# Fitting an antibody to the Pru domain of Rpn1302

The surface this antibody covers is a stretch of strands and adjoining loops, where hydrophobic side chains lie among acidic ones. It belongs to the Pru domain of Rpn1302, a homolog of the proteasomal ubiquitin receptor ADRM1 from Schizosaccharomyces pombe.

Target sequence: RGKYGLVSVKAGKLQRKPGTNILQADHRKGVIYMQMASDELLHFYWKERARVSREVEDDYIIFPEEAEFIKIDECTTGRVYALKFKSSSQIHFYWMQEYSDEKDKETASLINQLIADP

Starting antibody Fv: VH: QVQLVQSGAEVKKPGSSVKVSCKASGYTFTSQYISWVRQAPGQGLEWIGGIFPGKGKANYNAKFQGRVTITVDKSTTTAYMELSSLRSEDTAVYFCARQAQGGTLNLLHVWGQGTTVTVSS VL: DIQMTQSPSSLSASVGDRVTITCKASQSIGTLLAWYQQKPGKAPKFLIYAASRLMSGVPDRFSGSGSGTDFTLTISSLQPEDFATYFCQQYKSLPITFGQGTKLEIK

Backbone model:
């Protein structure tokens, strides 16, 4: 178990503008990371990187195969991904903040591998 | 370790109210729903309602709408369920349960130990 | 609301028996069904999600199947600790609804 667990990636959040299909970037520098927590469940976390506290802002429990982390190709500005839940209309948007995009696809693949079989 | 620890048993008279507490520990309290479910003696399970502590917004089973209030205290990481105008058929064990936020909405994967409420004259 | 109907309401069986409990939804819920085990005086224990997937630590003798409206919990070889009441739950939509339960008793 590393500092941020099974996988981590620098990423910011995007928010859907109310009443539209337009995504607005949250300007904060954040991190996505995933862990098998003490409840023996897979958690997908987001927190602001500058925050000293271990407290996360978002904590999604993902049961095996219940979500997917997919690239949003319609966003021509690039590097936008979504955590999309299969059993609901719930979807959460992220933009990758690593210096280079070279590992974005590999990181998304690892996230999906963990969701399928943690 | 994730735990939900509930307040002790209550004996109430018809027409009164009961407020059951559910102390959560071992996770970020504001990140997961808490649901309340009851079970009358020898009966099945009945969902009462739930609350998302991060927003403080509660949802209720229509059967209980108007008699139940679900609240949270973030500073003590405690959820509360208050049921008013008690009747004998409200005699049951009341459970709180943690419900995942996200795609597994409505799935109750961690349960409190239960609180017995007895309504009798 | 989505109604969940279990059958049978009770069942007597011996250690080593194979038992099957069914659960029917009043409308399609896909695979969004969970199974719980409850012993007297205890909270329900979460066994199965997504109709067929076992929680960590649940013995392999438990299995679930089904999709749409018809679902089955099977215990392939009963053990003494399996005598309990079993509930299904749909988690497609609110309000959360459960089957009425199946009490599994020792013969």
């Amino acid at each position: 178990r590393g500092k941020y667990g099974l996988v981590s990636v620098k990423a910011g959040k995007l928010q859907r503008k109310p009443g539209t299909n337009i995504l607005q970037a949250d300007h904060r520098k954040g991190v996505i990371y995933m862990q098998m927590a003490s409840d023996e469940l897979l958690h997908f976390y987001w927190k602001e990187r500058a925050r000293v506290s271990r407290e996360v802002e978002d904590d999604y429990i993902i049961f095996p195969e219940e979500a997917e982390f997919i690239k949003i190709d319609e966003c021509t500005t690039g590097r936008v991904y979504a955590l999309k839940f299969k059993s609901s209309s719930q979807i959460h948007f992220y933009w990758m903040q690593e210096y280079s995009d070279e590992k974005d696809k590999e990181t998304a693949s690892l996230i999906n591998q963990l969701i399928a079989d943690p | 370790q994730v735990q939900l620890v509930q307040s002790g048993a209550e004996v109430k008279k018809p027409g009164s109210s009961v407020k059951v507490s559910c102390k959560a520990s071992g996770y970020t309290f504001t990140s997961q729903y808490i649901s309340w479910v009851r079970q009358a003696p020898g009966q099945g399970l009945e969902w009462i309602g739930g609350i998302f502590p991060g927003k403080g917004k509660a949802n209720y089973n229509a059967k209980f709408q108007g008699r139940v209030t679900i609240t949270v205290d973030k500073s003590t990481t405690t959820a509360y369920m208050e049921l008013s105008s008690l009747r004998s058929e409200d005699t049951a064990v009341y459970f709180c349960a943690r419900q995942a936020q996200g795609g597994t909405l409505n799935l109750l994967h961690v349960w409190g130990q239960g609180t017995t409420v007895t309504v009798s004259s | 609301d989505i109604q969940m109907t279990q059958s049978p309401s009770s069942l007597s069986a011996s250690v080593g028996d194979r038992v099957t409990i069914t659960c029917k939804a009043s409308q399609s819920i896909g695979t969004l069904l969970a199974w719980y085990q409850q012993k007297p005086g205890k909270a329900p224990k979460f066994l199965i999600y997504a109709a067929s997937r076992l929680m960590s630590g649940v013995p392999d003798r438990f299995s679930g199947s089904g999709s749409g409206t018809d679902f089955t919990l099977t215990i392939s070889s009963l053990q003494p600790e399996d005598f309990a009441t079993y509930f299904c739950q749909q988690y497609k939509s609110l309000p959360i609804t459960f089957g009425q339960g199946t009490k599994l008793e020792i013969k």

Heavy and light chain residues carry the prefixes H: and L: and are numbered sequentially along each chain; residues without a prefix belong to the target. Each step is compared with the baseline, the best design so far. All structures and binding outcomes here are predictions, with no experiment behind them.

## CDR-H1 and the patch around Val56

The first step puts tyrosine in place of H:Thr28 in the starting design, and the variant is predicted to be the stronger binder. Threonine only grazes Glu55 and Val56. Tyrosine rests against both, reaches Tyr45 and hydrogen-bonds to the Arg54 backbone, although H:Ser31 loses its bond to Asp59. The ring probably helps by spanning a gap that threonine leaves open. This edit joins the baseline.

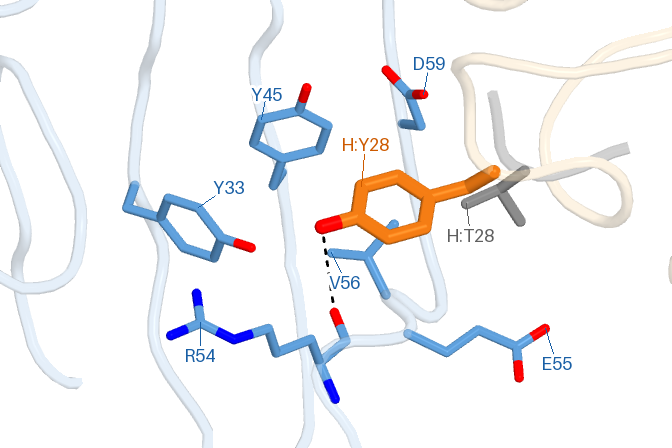
Tyrosine in place of H:Thr28 near Tyr45, Arg54, Glu55 and Val56, with the old side chain gray, the new one orange and target residues blue. Throughout, dashed lines are the polar contacts of just the one model drawn; the text follows the consensus of the predictions, so the two can differ.

## The target loops around Glu65 and Ser87

Next comes methionine in place of L:Arg53, in CDR-L2. Variant and baseline are predicted to bind about the same. In the baseline, arginine merely brushes Pro64 and Glu65, and methionine brushes only Pro64, so the charge seems to contribute little. Arginine stays.

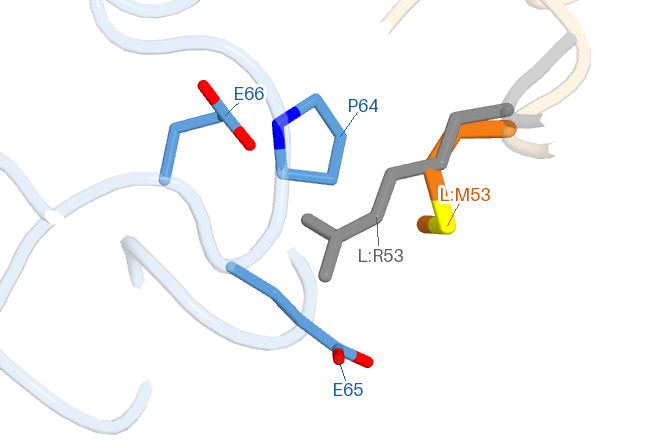
Methionine in place of L:Arg53, with Pro64, Glu65 and Glu66.

With phenylalanine in place of H:Gly102, in CDR-H3, computed binding is indistinguishable from the baseline's. Glycine skims Phe85 and Gln90, and the much larger ring only skims Gln90. Nearby, H:Thr104 trades Phe63 for Phe85, Ser87 and Ser88, while H:Gln101 leaves Tyr60. The loop appears to rearrange without net gain, and the edit is dropped.

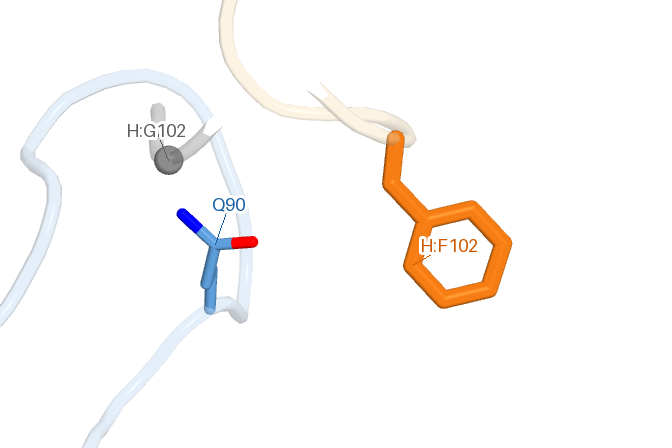
Phenylalanine in place of H:Gly102 near Gln90, with the old binder laid onto the new pose.

Under serine in place of L:Leu32, in CDR-L1, predicted binding is essentially unaffected. Leucine lies against Ser87, whereas serine finds no lasting partner, which suggests that this contact is dispensable. The baseline stands.

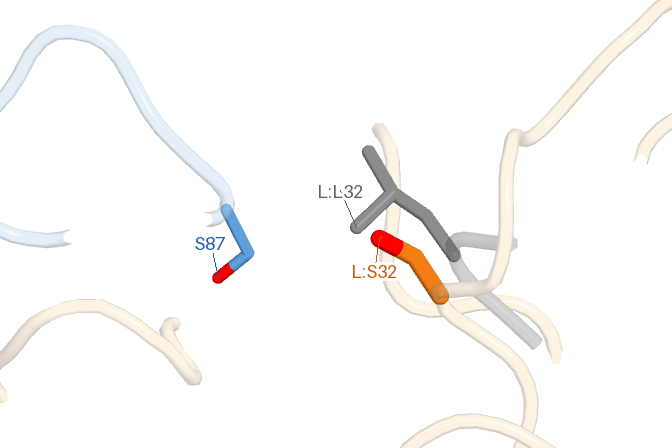
Serine in place of L:Leu32, beside Ser87.

## The acidic strand and its hydrophobic neighbors

With leucine in place of H:Ser31, in CDR-H1, affinity is expected to increase greatly. Serine contacts only Asp59, but leucine lies along Val56, Glu57, Asp58 and Asp59. Even acidic residues offer nonpolar carbon surface, and covering it plausibly outweighs the contacts lost elsewhere with Glu55, Tyr60 and Phe63. The edit is kept.

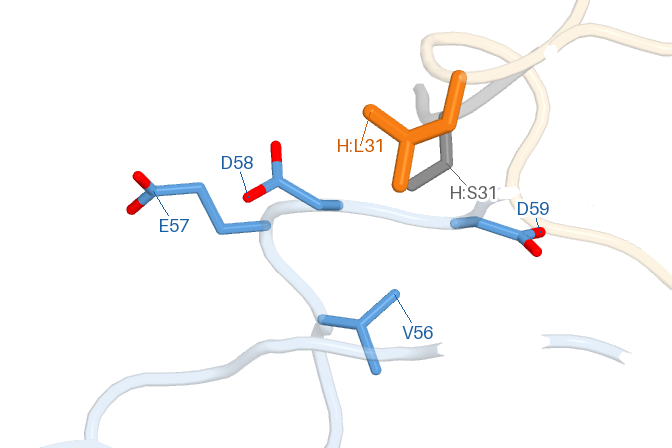
Leucine in place of H:Ser31, with Val56, Glu57, Asp58 and Asp59.

The next variant has two CDR-H3 edits, tyrosine in place of H:Thr104 and leucine in place of H:His109, and is modelled as the stronger binder. Where threonine hardly reaches Ser87 and Ser88, tyrosine settles against Phe63, Glu66 and Ser87. Leucine keeps histidine's contact with Leu41 and adds Phe63.

H:Gly103 also gains a backbone hydrogen bond with Ile61, and H:Gln101 engages Tyr60 and Gln90, while some light chain contacts fall away. The loop seems better seated, though this step cannot divide the credit. Both edits are carried forward.

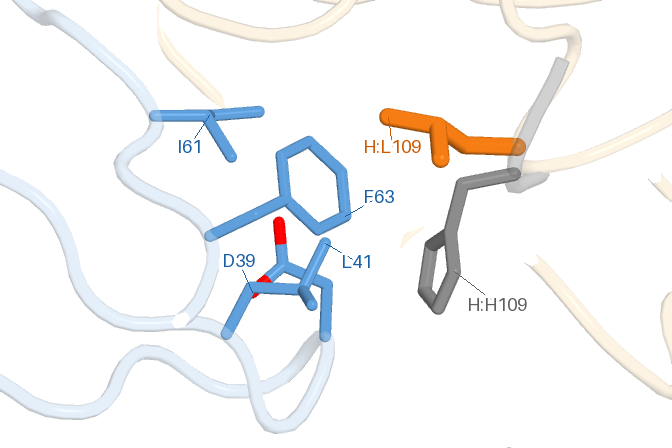
Leucine in place of H:His109, with Asp39, Leu41, Ile61 and Phe63.

## Polar contacts around Asp39, Asp59 and Ile61

Now take leucine in place of both H:Gln32, in CDR-H1, and H:Gly103. This variant is predicted to bind more weakly than the baseline. H:Leu32 touches Asp59 and Ile61 but cannot make glutamine's hydrogen bonds to the side chain and backbone of Asp59. H:Leu103 has no stable contact, and both it and H:Gln101 lose their backbone pairing with Ile61. Either edit could be responsible, and neither is kept.

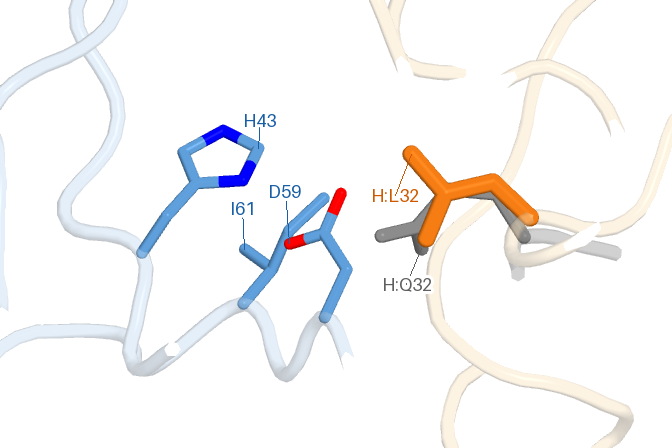
Leucine in place of H:Gln32, with His43, Asp59 and Ile61.

Phenylalanine in place of H:Tyr28, together with histidine in place of H:Arg98 in CDR-H3, gives computed binding comparable to the baseline's. Phenylalanine holds Tyr45 and Val56 and adds Glu55 and Asp59. Histidine gives up arginine's salt bridge to Asp39 and only grazes Ile61. The two edits may each be neutral or may cancel, and the baseline stands.

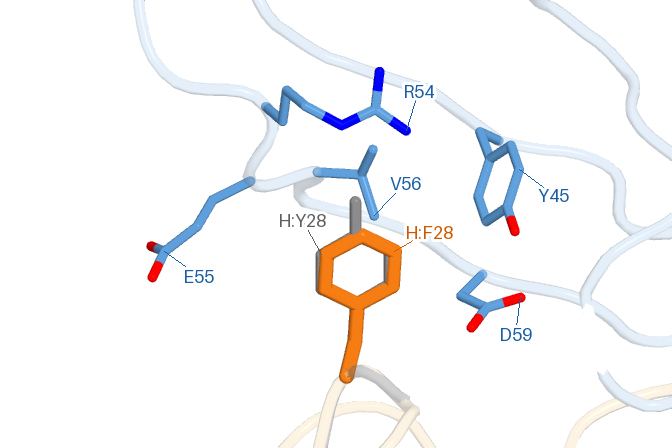
Phenylalanine in place of H:Tyr28, with Tyr45, Glu55, Val56 and Asp59.

Under tyrosine in place of H:Gln32, predicted binding is worse. Tyrosine still bonds to the Asp59 side chain and touches Ile61, but the bond to the Asp59 backbone disappears. H:Tyr28 also loses Tyr45, H:Leu31 loses Val56, and the Asp39 salt bridge opens, so the bulky ring may displace its neighbors. Glutamine stays.

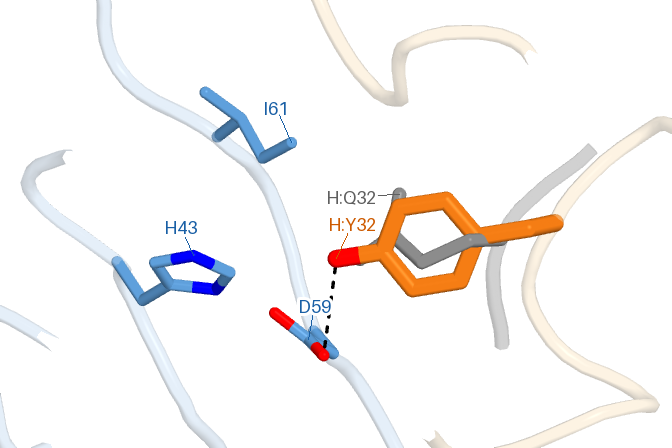
Tyrosine in place of H:Gln32, with His43, Asp59 and Ile61.

With threonine in place of H:Gly102, affinity is expected to decrease sharply. This position's backbone hydrogen bond moves from Ser88 to Gln90, H:Ala100 leaves Ile61, and H:Gln101 loses its bonds to Ile61 and Gln90. Phenylalanine is tolerated here on an earlier baseline, so size alone is a poor explanation. Threonine's branching close to the backbone may strain the loop, or the reseated loop may be less forgiving. Glycine stays.

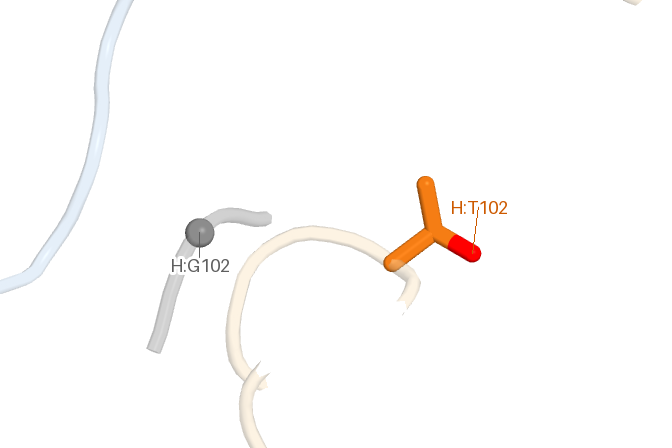
Threonine in place of H:Gly102, with the old binder laid onto the new pose.

## CDR-H3 across Phe63 and Leu41

A variant built with leucine in place of H:Tyr104 is predicted to be the weaker binder. Leucine retains Phe63 and Glu66 but misses Ser87, while H:Leu105 slips off Ser88 and H:Leu107 off Phe63. A flat ring may bridge these two target loops better than a branched chain does. Tyrosine stays.

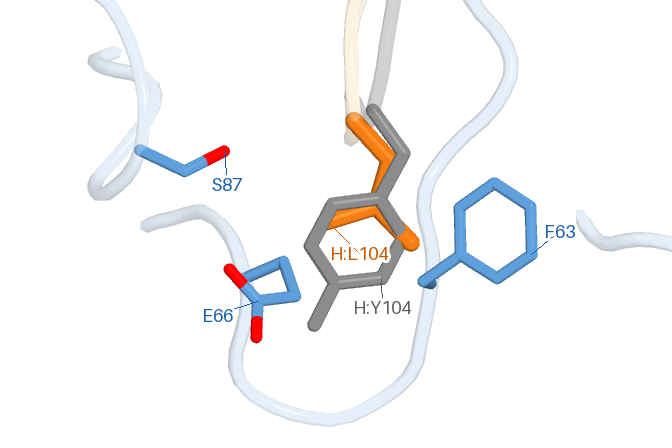
Leucine in place of H:Tyr104, with Phe63, Glu66 and Ser87.

With asparagine in place of H:Arg98, variant and baseline are modelled to bind about equally. The Asp39 salt bridge vanishes, and asparagine makes no lasting contact. As with histidine here, H:Leu109 also loses Leu41 and Phe63 at no evident cost. The bridge seems dispensable, perhaps because pairing charges barely repays stripping their water. The edit is not adopted.

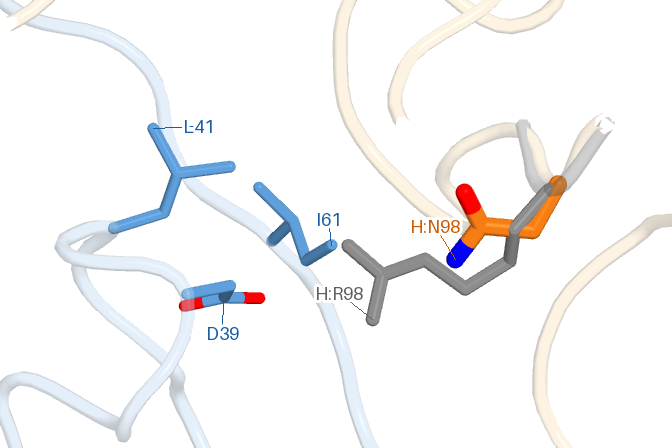
Asparagine in place of H:Arg98, with Asp39, Leu41 and Ile61.

Glutamine in place of H:Leu109 is set against the baseline, and its computed binding is far inferior. Leucine sits against Leu41 and Phe63, whereas the variant cannot be placed reliably on the target. An amide may suit this greasy patch poorly, but contacts cannot explain so large a loss, especially as other variants shed them harmlessly. Leucine stays.

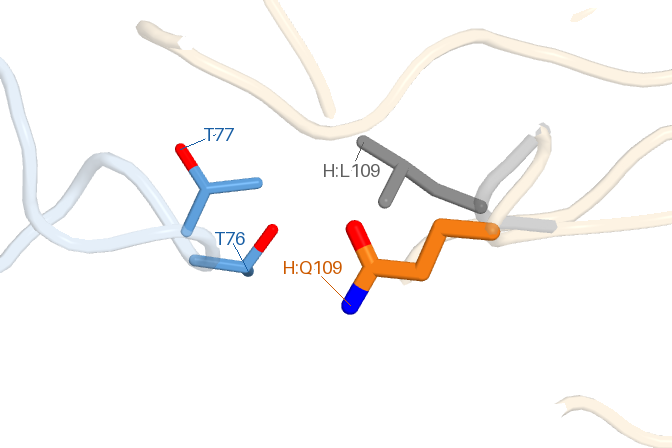
Glutamine in place of H:Leu109, with Thr76 and Thr77 drawn and the old binder laid onto the new pose.

Under glutamate in place of H:Ala100 plus threonine in place of H:Tyr104, predicted binding is far worse. In the baseline, alanine lies against Ile61 and tyrosine spans Phe63, Glu66 and Ser87; the variant has no trustworthy bound arrangement. A negative charge beside Ile61 on an acidic surface could be costly, as could losing the ring. Both edits are dropped.

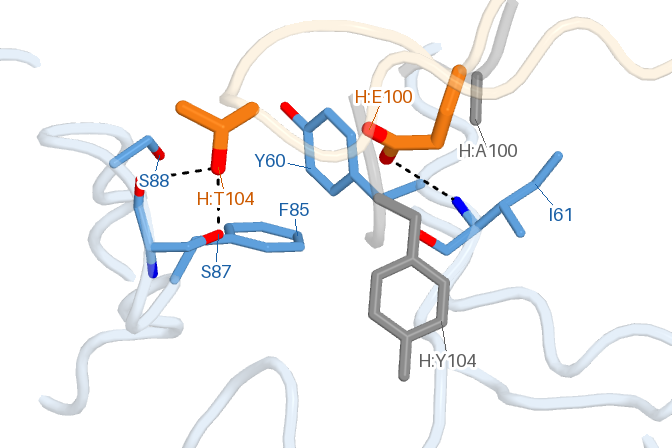
Glutamate in place of H:Ala100 and threonine in place of H:Tyr104, with Tyr60, Ile61, Phe85, Ser87 and Ser88, and the old binder laid onto the new pose.

## The CDR-H3 backbone beside Ile61

With methionine in place of H:Gly103, affinity is expected to fall steeply. Methionine finds no steady partner, both it and H:Gln101 lose their backbone bonds with Ile61, and H:Ala100 leaves that residue too. This echoes the variant with leucine here and suggests that a large side chain pries the loop off the strand. Glycine stays.

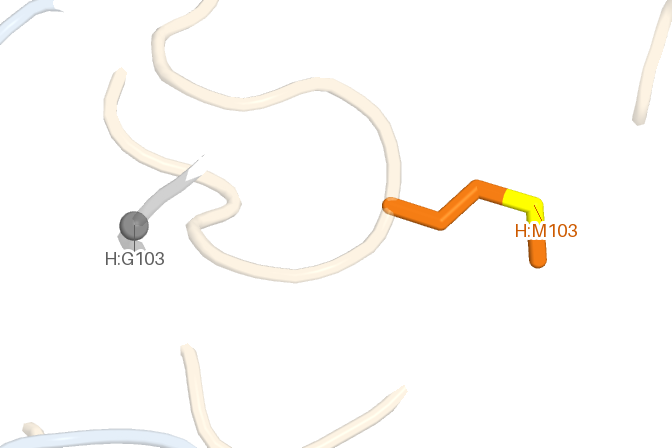
Methionine in place of H:Gly103, with the old binder laid onto the new pose.

The variant with serine in place of H:Gly103 is predicted to be neither stronger nor weaker. Serine preserves the backbone pairing, adds hydrogen bonds to the Ile61 and Phe63 backbones, and nestles against Ile62, Phe63 and Phe85. A small residue apparently fits, though losses elsewhere at Gln90, Ser88 and Leu41 may offset its gains. The baseline stands.

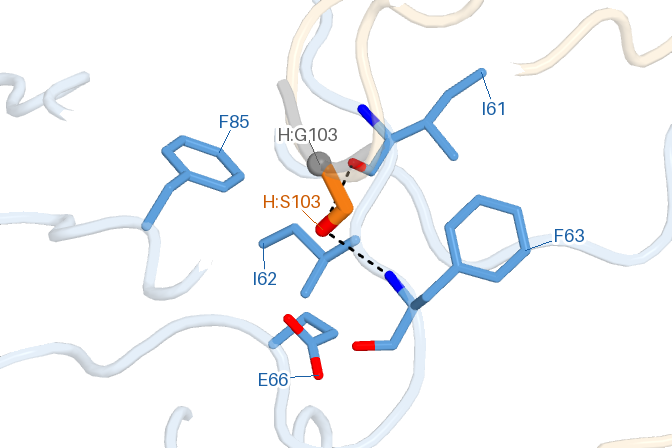
Serine in place of H:Gly103, with Ile61, Ile62, Phe63 and Phe85.

## The patches at Phe63 and Tyr45

With histidine in place of H:Tyr104, variant and baseline are computed to bind about the same. Histidine keeps contact with Phe63 and Ser87, hydrogen-bonds to Glu66, and bonds to Ser87 through its backbone, while some packing on Ile61 is lost elsewhere. Taken with the leucine result, this points to a preference for a flat ring with a polar group. Tyrosine stays.

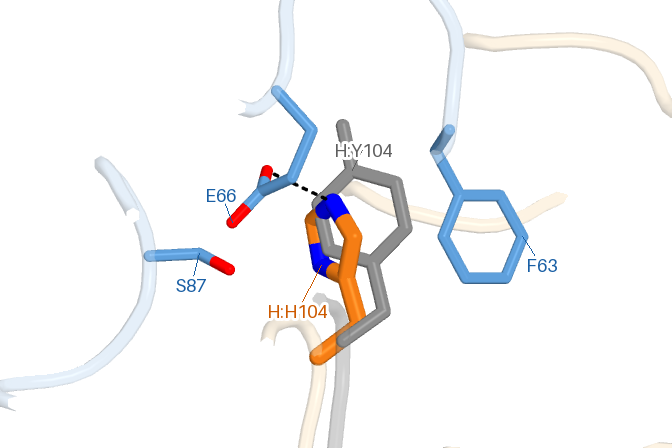
Histidine in place of H:Tyr104, with Phe63, Glu66 and Ser87.

Threonine in place of both H:Tyr28 and H:Tyr104 restores two starting residues, and predicted binding is far inferior to the baseline's. H:Thr28 loses Tyr45 and Val56. H:Thr104 still touches Phe63 and Glu66 and bonds to Ser87 through its backbone, but H:Gln32 loses Ile61 and its bond to the Asp59 side chain. The result fits the earlier evidence for both rings without separating their shares. Neither edit is kept.

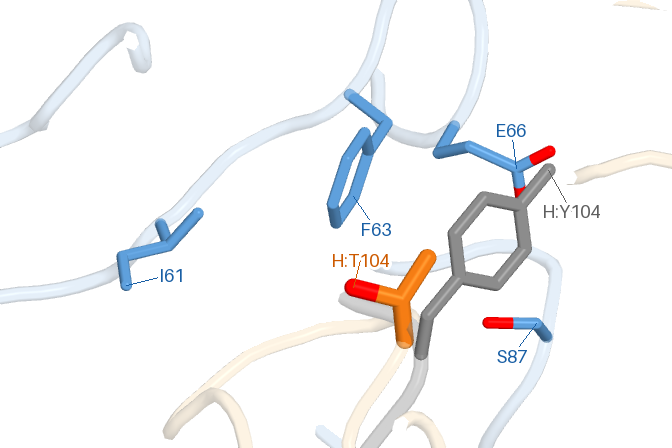
Threonine in place of H:Tyr104, with Ile61, Phe63, Glu66 and Ser87.

## The whole interface

The best design carries H:Tyr28, H:Leu31, H:Tyr104 and H:Leu109 with an unchanged light chain. It is predicted to bind far better than the starting antibody, and its interface is modelled with confidence.

Final sequence: VH: QVQLVQSGAEVKKPGSSVKVSCKASGYYFTLQYISWVRQAPGQGLEWIGGIFPGKGKANYNAKFQGRVTITVDKSTTTAYMELSSLRSEDTAVYFCARQAQGGYLNLLLVWGQGTTVTVSS VL: DIQMTQSPSSLSASVGDRVTITCKASQSIGTLLAWYQQKPGKAPKFLIYAASRLMSGVPDRFSGSGSGTDFTLTISSLQPEDFATYFCQQYKSLPITFGQGTKLEIK

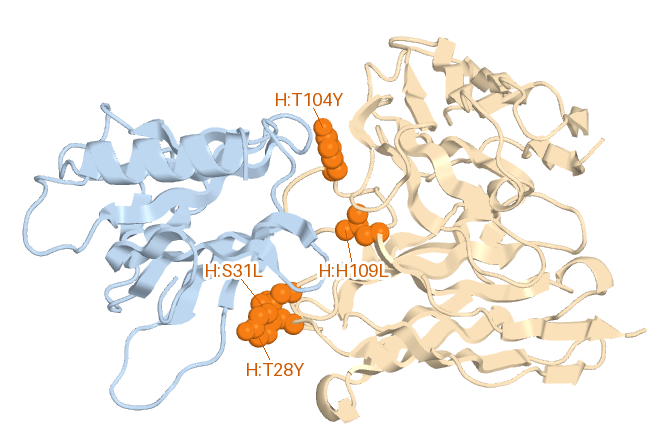
The final complex, with the target pale blue, the binder pale orange and side chains that differ from the start as orange spheres.

In CDR-H1, the predictions favor an aromatic ring at H:28 against Tyr45 and Val56, leucine at H:31 along Val56 to Asp59, and glutamine at H:32 bonding to Asp59. In CDR-H3, they favor tyrosine or histidine at H:104 between Phe63 and Ser87, and leucine over glutamine at H:109 beside Leu41 and Phe63. They also favor a loop whose backbone can pair with Ile61, with glycine at H:102 and glycine or serine at H:103.

They argue against bulk at H:103, threonine at H:102, tyrosine at H:32 and, less certainly, a negative charge at H:100. Despite the target's many acidic residues, the arginines at H:98 and L:53 appear replaceable: the predicted gains go with side chains that cover more of the surface while leaving the backbone room to approach it.